Student: The target is a HEPN domain-containing protein from Gammaproteobacteria, with this sequence: MGVPSQEELTQALSTAAKMREQDKDPDHLAKCLLNQHYQLELMNKVVKAAKVYLRSGHGSREHSQLLKAIEQVEQHEHNSTDDLTKRPL

The starting design is a 71-residue minibinder: DDPDDDKKRRRARAIISQIENIIKALLNLIKNYLKGGGKYSSKARRKFRNSISILRDAWEAALLALASLVN

A model of the two together, with the target as the first chain:
Amino acid sequence: MGVPSQEELTQALSTAAKMREQDKDPDHLAKCLLNQHYQLELMNKVVKAAKVYLRSGHGSREHSQLLKAIEQVEQHEHNSTDDLTKRPL
Amino acid sequence: DDPDDDKKRRRARAIISQIENIIKALLNLIKNYLKGGGKYSSKARRKFRNSISILRDAWEAALLALASLVN
Repeated sequence: MGVPSQEELTQALSTAAKMREQDKDPDHLAKCLLNQHYQLELMNKVVKAAKVYLRSGHGSREHSQLLKAIEQVEQHEHNSTDDLTKRPL
Repeated sequence: DDPDDDKKRRRARAIISQIENIIKALLNLIKNYLKGGGKYSSKARRKFRNSISILRDAWEAALLALASLVN
């Protein structure tokens, strides 16, 4: 109920990794959590690049770096969608 | 066919769908901003920065909701 904590996320990621190592993830919930966490990390790079682009006054180099970060997220999103279509959920 | 398991699976699907929508919204917001070629007022730049922060925070909240289903 209160503010979500990094501790709760860290615990869930550890649990998810154990579920996958033990092959005890029949609903693919652990797999989904791990994939979404990784995707959030990639998107954090996009958000950071966007903020740098703004601070640079829309610099050309920063524009290119932002496009590269977006491309990484889009590539992973495509692969994750393929994984989701194979899950029993 | 346990009803509690079905409820958890439905909740997980709803959270995943929400995350996918947030991702699309974030990417579209940023891409559309880039199409403007930098011709933005300070007010428009601030609104863009705030909008990406709001969507990123919504994504983190949805991820934590998914995490609670694992715990």

Where do they meet?

Tutor: The structures and binding effects here are all computed, with none measured. Two binder helices lie along a mostly helical site. Helix 1 reaches target Met43 and a patch formed by Tyr53, Leu54, His58, Leu66 and Leu67. Helix 2 runs from that patch to another greasy area around target Leu9, Leu29 and Leu33. The target also offers polar partners, including Asp27, Gln36, Lys51, Glu74 and Glu77.

Student: Each step mutates the parent, the best binder so far. What does p.Phe48Trp do?

Tutor: It is predicted to diminish binding sharply. Binder Phe48, in helix 2, rests against target Leu54, whereas the tryptophan variant cannot be placed reliably on the target. The larger ring may not fit the available space.

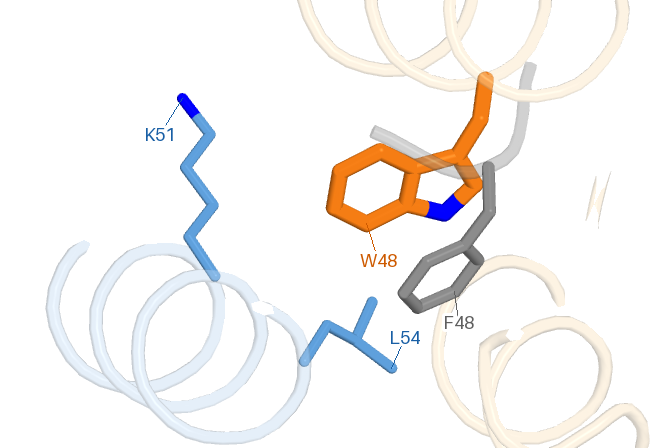
Binder p.Phe48Trp beside Lys51 and Leu54 of the target, with the old side chain gray, the new one orange and target residues blue. Each close-up shows one of several predicted models, with close polar atoms joined by dashes; a bond that most other predictions lack is treated as absent in the text.

Student: And p.Leu69Tyr?

Tutor: That is expected to hurt. Near the end of helix 2, binder Leu69 packs against target Leu29, which tyrosine only grazes. A branched aliphatic side chain probably matches that surface better than a flat ring with a polar tip.

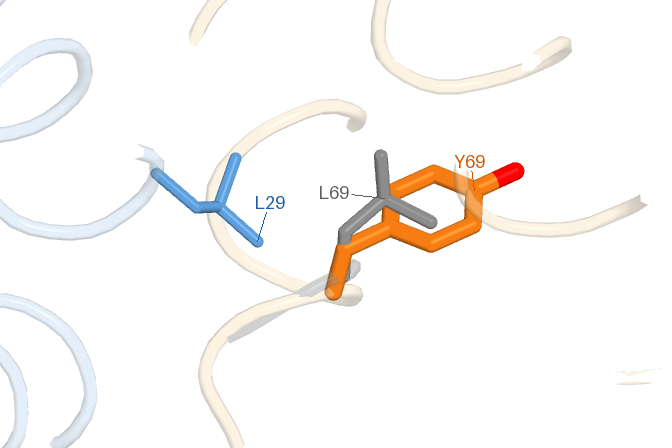
Binder p.Leu69Tyr next to target Leu29.

Student: What about p.Lys31Arg + p.Leu64Lys + p.Ala65Gln?

Tutor: This combination is superior by the score and becomes the parent. In helix 1, Arg31 keeps the salt bridge that lysine makes with target Glu74. In helix 2, Lys64 retains leucine's contact with target Leu9 and also reaches Pro4, plausibly using its long hydrocarbon stem. Binder position 65 has no lasting contact before or after.

Elsewhere, binder Arg49 gains packing and Ser53 a hydrogen bond, both with target Lys51, while binder Ile19 leaves target Gln36. No single mutation can be given the credit.

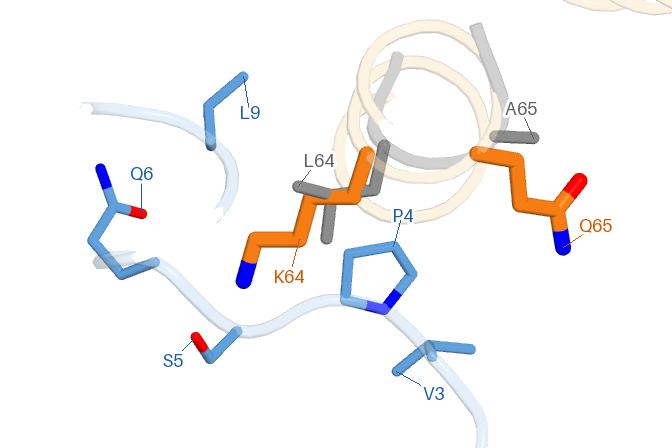
Binder p.Leu64Lys + p.Ala65Gln near target Pro4, Ser5 and Leu9.

Student: How does p.Gly38Ser + p.Phe48Asn + p.Ser68Ile fare?

Tutor: It is far inferior by the score, and no dependable complex emerges. In the parent, loop residue Gly38 brushes target His58, Phe48 covers target Leu54, and Ser68 has no stable partner. Losing the aromatic ring or the loop's flexibility could each be responsible.

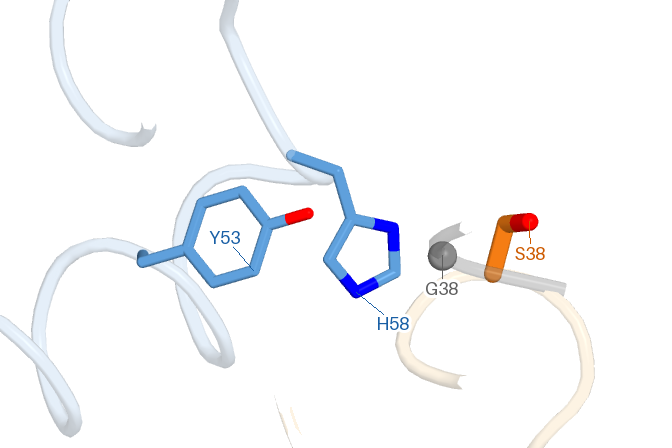
Binder p.Gly38Ser with target Tyr53 and His58.

Student: What happens with p.Tyr33His?

Tutor: It is expected to hurt badly. Binder Tyr33, in helix 1, nestles against target Tyr53, Leu54 and His58 and hydrogen-bonds to that histidine. After the mutation, the binder's placement is uncertain. A smaller, more polar ring presumably cannot supply the same packing and reach.

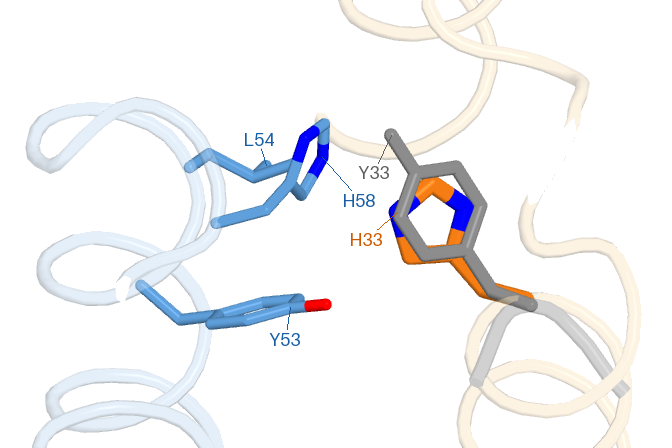
Binder p.Tyr33His among target Tyr53, Leu54 and His58.

Student: And p.Val70Tyr?

Tutor: Predicted binding diminishes greatly. At the tip of helix 2, Val70 fits among target Ala12, Thr15, Ala16, Leu29 and Leu33. Tyrosine reaches target Met19 and hydrogen-bonds to the backbone of Leu29 and Ala30, but gives up Thr15 and Ala16. Binder Ile23, Leu63 and Asn71 also lose packing contacts. The bulky ring seems to disturb the surrounding fit more than its new bonds can repay.

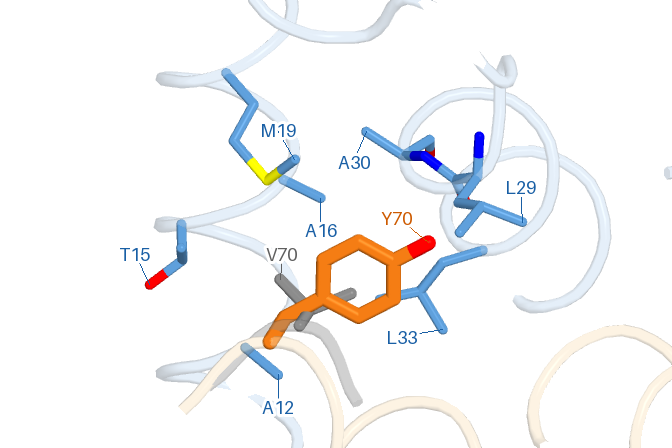
Binder p.Val70Tyr amid target Ala12, Met19, Leu29, Ala30 and Leu33.

Student: What comes of p.Leu27Met + p.Lys64Ser + p.Ala67Lys?

Tutor: By the score it is much inferior, with no trustworthy bound arrangement. The parent's Leu27 touches target Met43, its Lys64 meets target Pro4 and Leu9, and its Ala67 tucks against target Leu9 and Leu33. Forcing a long, charged lysine against those leucines is a plausible cause, though this step does not isolate it.

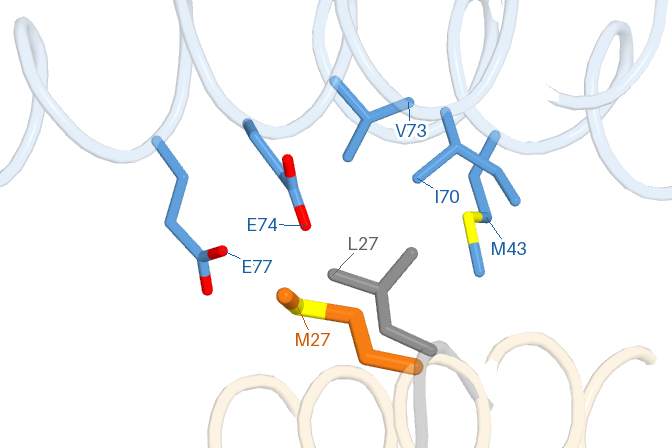
Binder p.Leu27Met overlaid on the parent's pose, near target Met43, Ile70 and Val73.

Student: What does p.Leu63Gly do?

Tutor: It is predicted to diminish binding severely. Binder Leu63 projects from helix 2 into target Leu9, Leu33, Gln36, His37 and Leu40, while glycine merely skims Leu33 and Gln36. Distant contacts shift too, with binder Tyr33 and Arg45 losing their packing against target His58. Glycine probably leaves a cavity and loosens the helix.

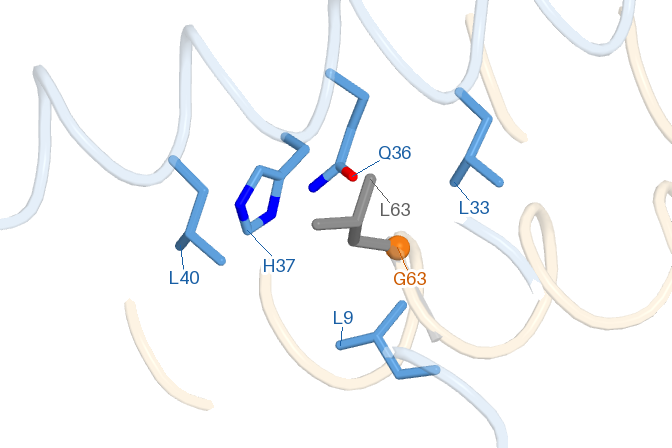
Binder p.Leu63Gly facing target Leu9, Leu33, Gln36, His37 and Leu40.

Student: How about p.Leu34Ser?

Tutor: This mutation is expected to hurt a great deal. Binder Leu34, late in helix 1, lies against target Tyr53, Leu66 and Leu67, and the serine variant has no convincing placement. Serine is likely too small and polar to cover that hydrophobic patch.

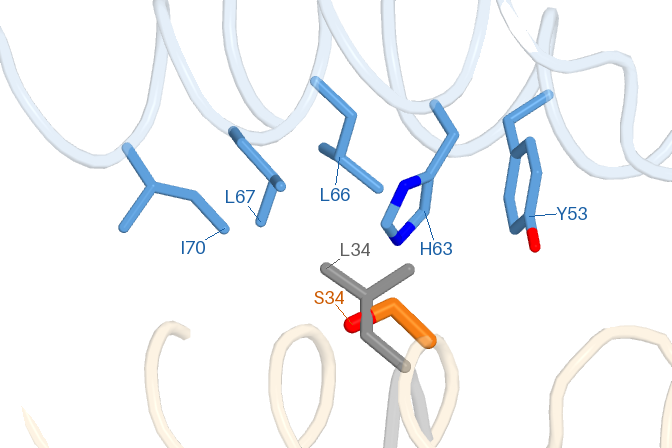
Binder p.Leu34Ser by target Tyr53, Leu66 and Leu67.

Student: And p.Arg9Gly + p.Leu34Pro + p.Arg49Glu?

Tutor: The result is far inferior by the score, and the complex is unresolved. The mutations remove binder Arg9, which pairs with target Asp27, the binder's hydrophobic Leu34, and its Arg49, which leans on target Lys51 and Leu54. Proline may also distort helix 1, but the effects cannot be separated.

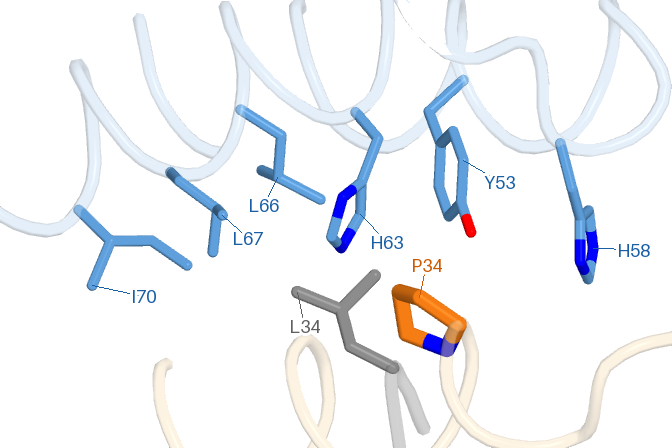
Binder p.Leu34Pro near target Tyr53, His58, Leu66 and Leu67.

Student: What about p.Leu34Met?

Tutor: Predicted binding is essentially unchanged, so the parent stays. Methionine keeps target Leu66 and Leu67 and trades Tyr53 for His63, while binder Arg49 slips off target Lys51. Set beside serine, this suggests that the position needs a hydrophobic chain of roughly leucine's size.

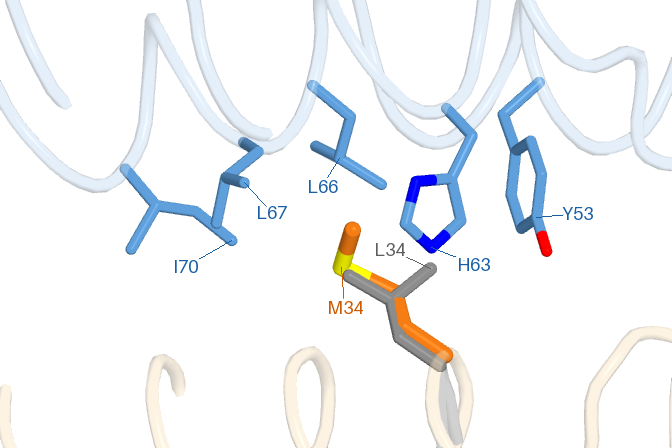
Binder p.Leu34Met with target Tyr53, His63, Leu66 and Leu67.

Student: How does p.Glu20Val + p.Tyr33Phe + p.Leu34Phe compare?

Tutor: It is expected to hurt heavily, and no reliable binding mode appears. Binder Glu20 hardly reaches target Leu84, so suspicion falls on the other two. Phe33 lacks the hydroxyl for bonding to target His58, and Phe34 may crowd the target's leucines. Neither explanation is tested alone.

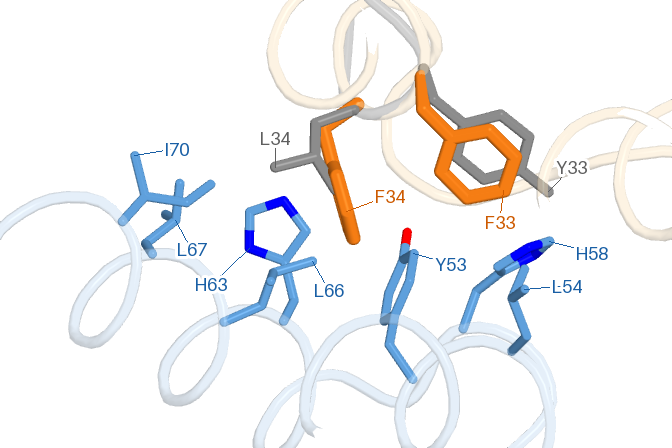
Binder p.Tyr33Phe + p.Leu34Phe overlaid on the parent's pose, by target Tyr53, His58, Leu66 and Leu67.

Student: And p.Arg9Ser + p.Leu27Ile + p.Leu63Phe?

Tutor: That set is inferior by the score. Binder Ser9 loses arginine's salt bridge to target Asp27 and its packing with Leu89. Binder position 27 moves from target Met43 to Ile70, while binder Phe63 keeps all of leucine's partners. Contacts with target Lys51 also disappear. The missing salt bridge may matter, although keeping the same neighbours does not prove phenylalanine harmless.

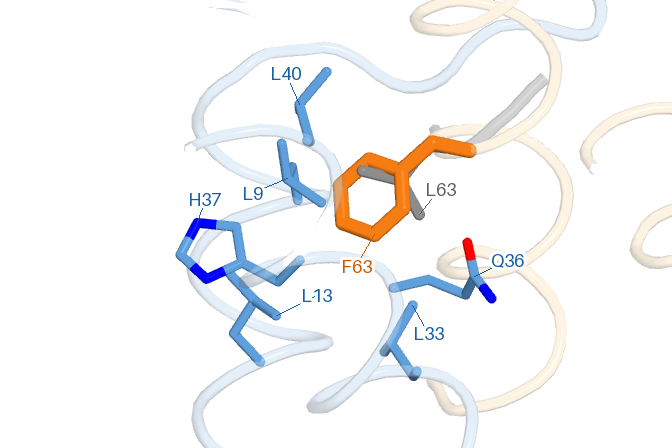
Binder p.Leu63Phe among target Leu9, Leu33, Gln36, His37 and Leu40.

Student: What is the effect of p.Arg49Gln?

Tutor: It is predicted to diminish binding. Binder Arg49, in helix 2, packs against target Lys51 and Leu54 despite the nearby positive charges of Lys51 and Arg55. Glutamine removes that repulsion but holds only Leu54. Binder Ile52 gains target Val47, yet binder Ser53 loses its hydrogen bond to target Lys51, and binder Glu60 leaves target Leu40. Those losses apparently outweigh the electrostatic relief.

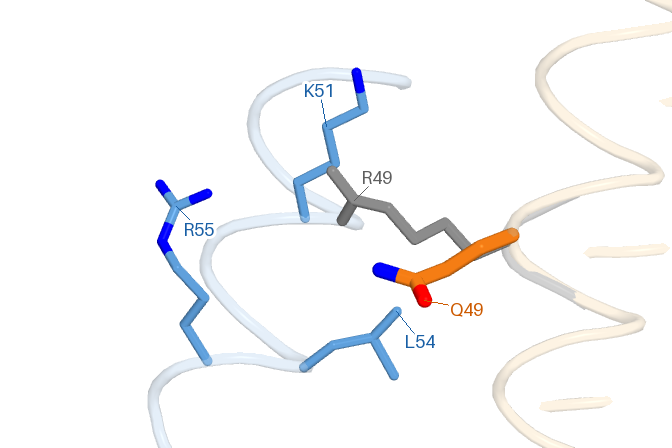
Binder p.Arg49Gln beside target Lys51, Leu54 and Arg55.

Student: What does p.Ile23Arg do?

Tutor: It is predicted to boost binding and is carried into the new parent. Binder Ile23, in helix 1, simply rests on target Gln39. Arginine hydrogen-bonds to target Gln36 and Gln39 and forms a salt bridge with Glu77. Its length and charged tip appear to suit polar groups that isoleucine cannot satisfy.

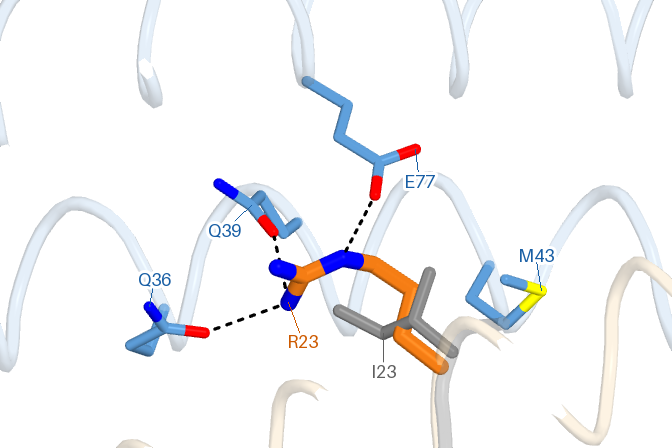
Binder p.Ile23Arg with target Gln36, Gln39, Met43 and Glu77.

Student: How about p.Leu26Gln + p.Leu63Val + p.Ala67Asn?

Tutor: Together they are expected to hurt greatly, leaving no credible docked structure. In the parent, Leu26 contacts target Met43, while Leu63 and Ala67 share target Leu9 and Leu33. Amides on greasy surfaces and a shorter side chain at binder position 63 could all contribute.

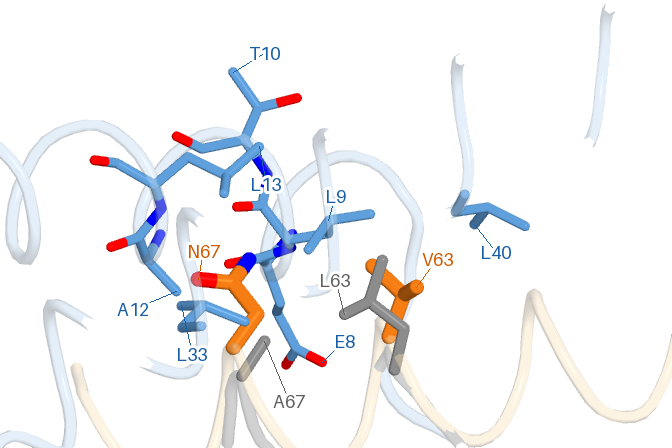
Binder p.Leu63Val + p.Ala67Asn overlaid on the parent's pose, near target Leu9, Leu33 and Leu40.

Student: And p.Glu20Asn?

Tutor: It is about level by the score and is not kept. Binder Glu20, in helix 1, has no persistent target contact in this parent, and asparagine only brushes target Gln36. There seems to be little to gain or lose.

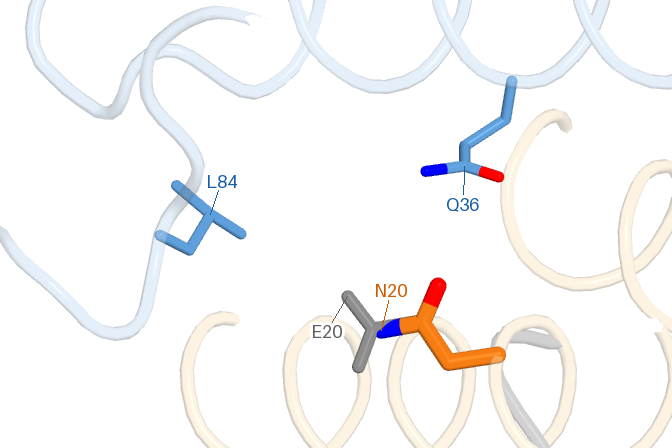
Binder p.Glu20Asn near target Gln36 and Leu84.

Student: What happens with p.Trp59Ser?

Tutor: It is expected to help, and this variant becomes the parent. Binder Trp59, in helix 2, covers target Gln39, Leu40 and Met43, whereas serine scarcely reaches Leu40, so the local contacts do not explain the gain.

Elsewhere, binder Arg23 picks up target Met43 while losing its hydrogen bond to Gln39. Binder Leu27 shifts from target Val73 to Ile70, and binder Gln65 meets target Pro4. Removing the large ring may let the helices settle more comfortably.

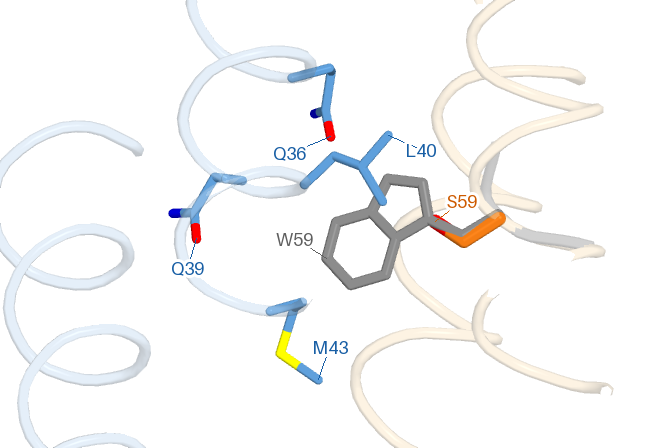
Binder p.Trp59Ser facing target Gln36, Gln39, Leu40 and Met43.

Student: Which design is best overall?

Tutor: The one carrying p.Ile23Arg + p.Lys31Arg + p.Trp59Ser + p.Leu64Lys + p.Ala65Gln. It is far superior to the start by the score, and its interface is predicted with confidence. Its sequence is: DDPDDDKKRRRARAIISQIENIRKALLNLIRNYLKGGGKYSSKARRKFRNSISILRDASEAALKQLASLVN

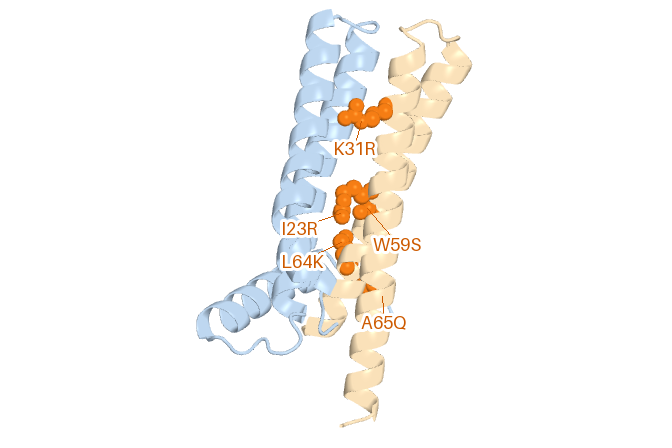
The final complex, with the target pale blue, the binder pale orange and side chains that differ from the start as orange spheres.

Student: So what does this target want from a binder?

Tutor: The predictions favor well-fitted hydrophobic packing at both ends of the site. Around target Tyr53, Leu54 and His58, that means binder Tyr33, Phe48 and leucine or methionine at 34. Around target Leu9, Leu29 and Leu33, it means binder Leu63, Leu69, a compact Val70 and probably a small Ala67, though that one changes only alongside others.

Between them, they favor arginine at binder 23 to reach target Gln36 and Glu77, and serine over tryptophan at binder 59. Binder Arg49 is preferred to glutamine despite its positive neighbours. Salt bridges from binder Arg9 and Arg31 to target Asp27 and Glu74 persist, although their individual worth is untested.

They disfavor larger rings at binder 48, 69 and 70, and smaller or more polar side chains at 33, 34 and 63.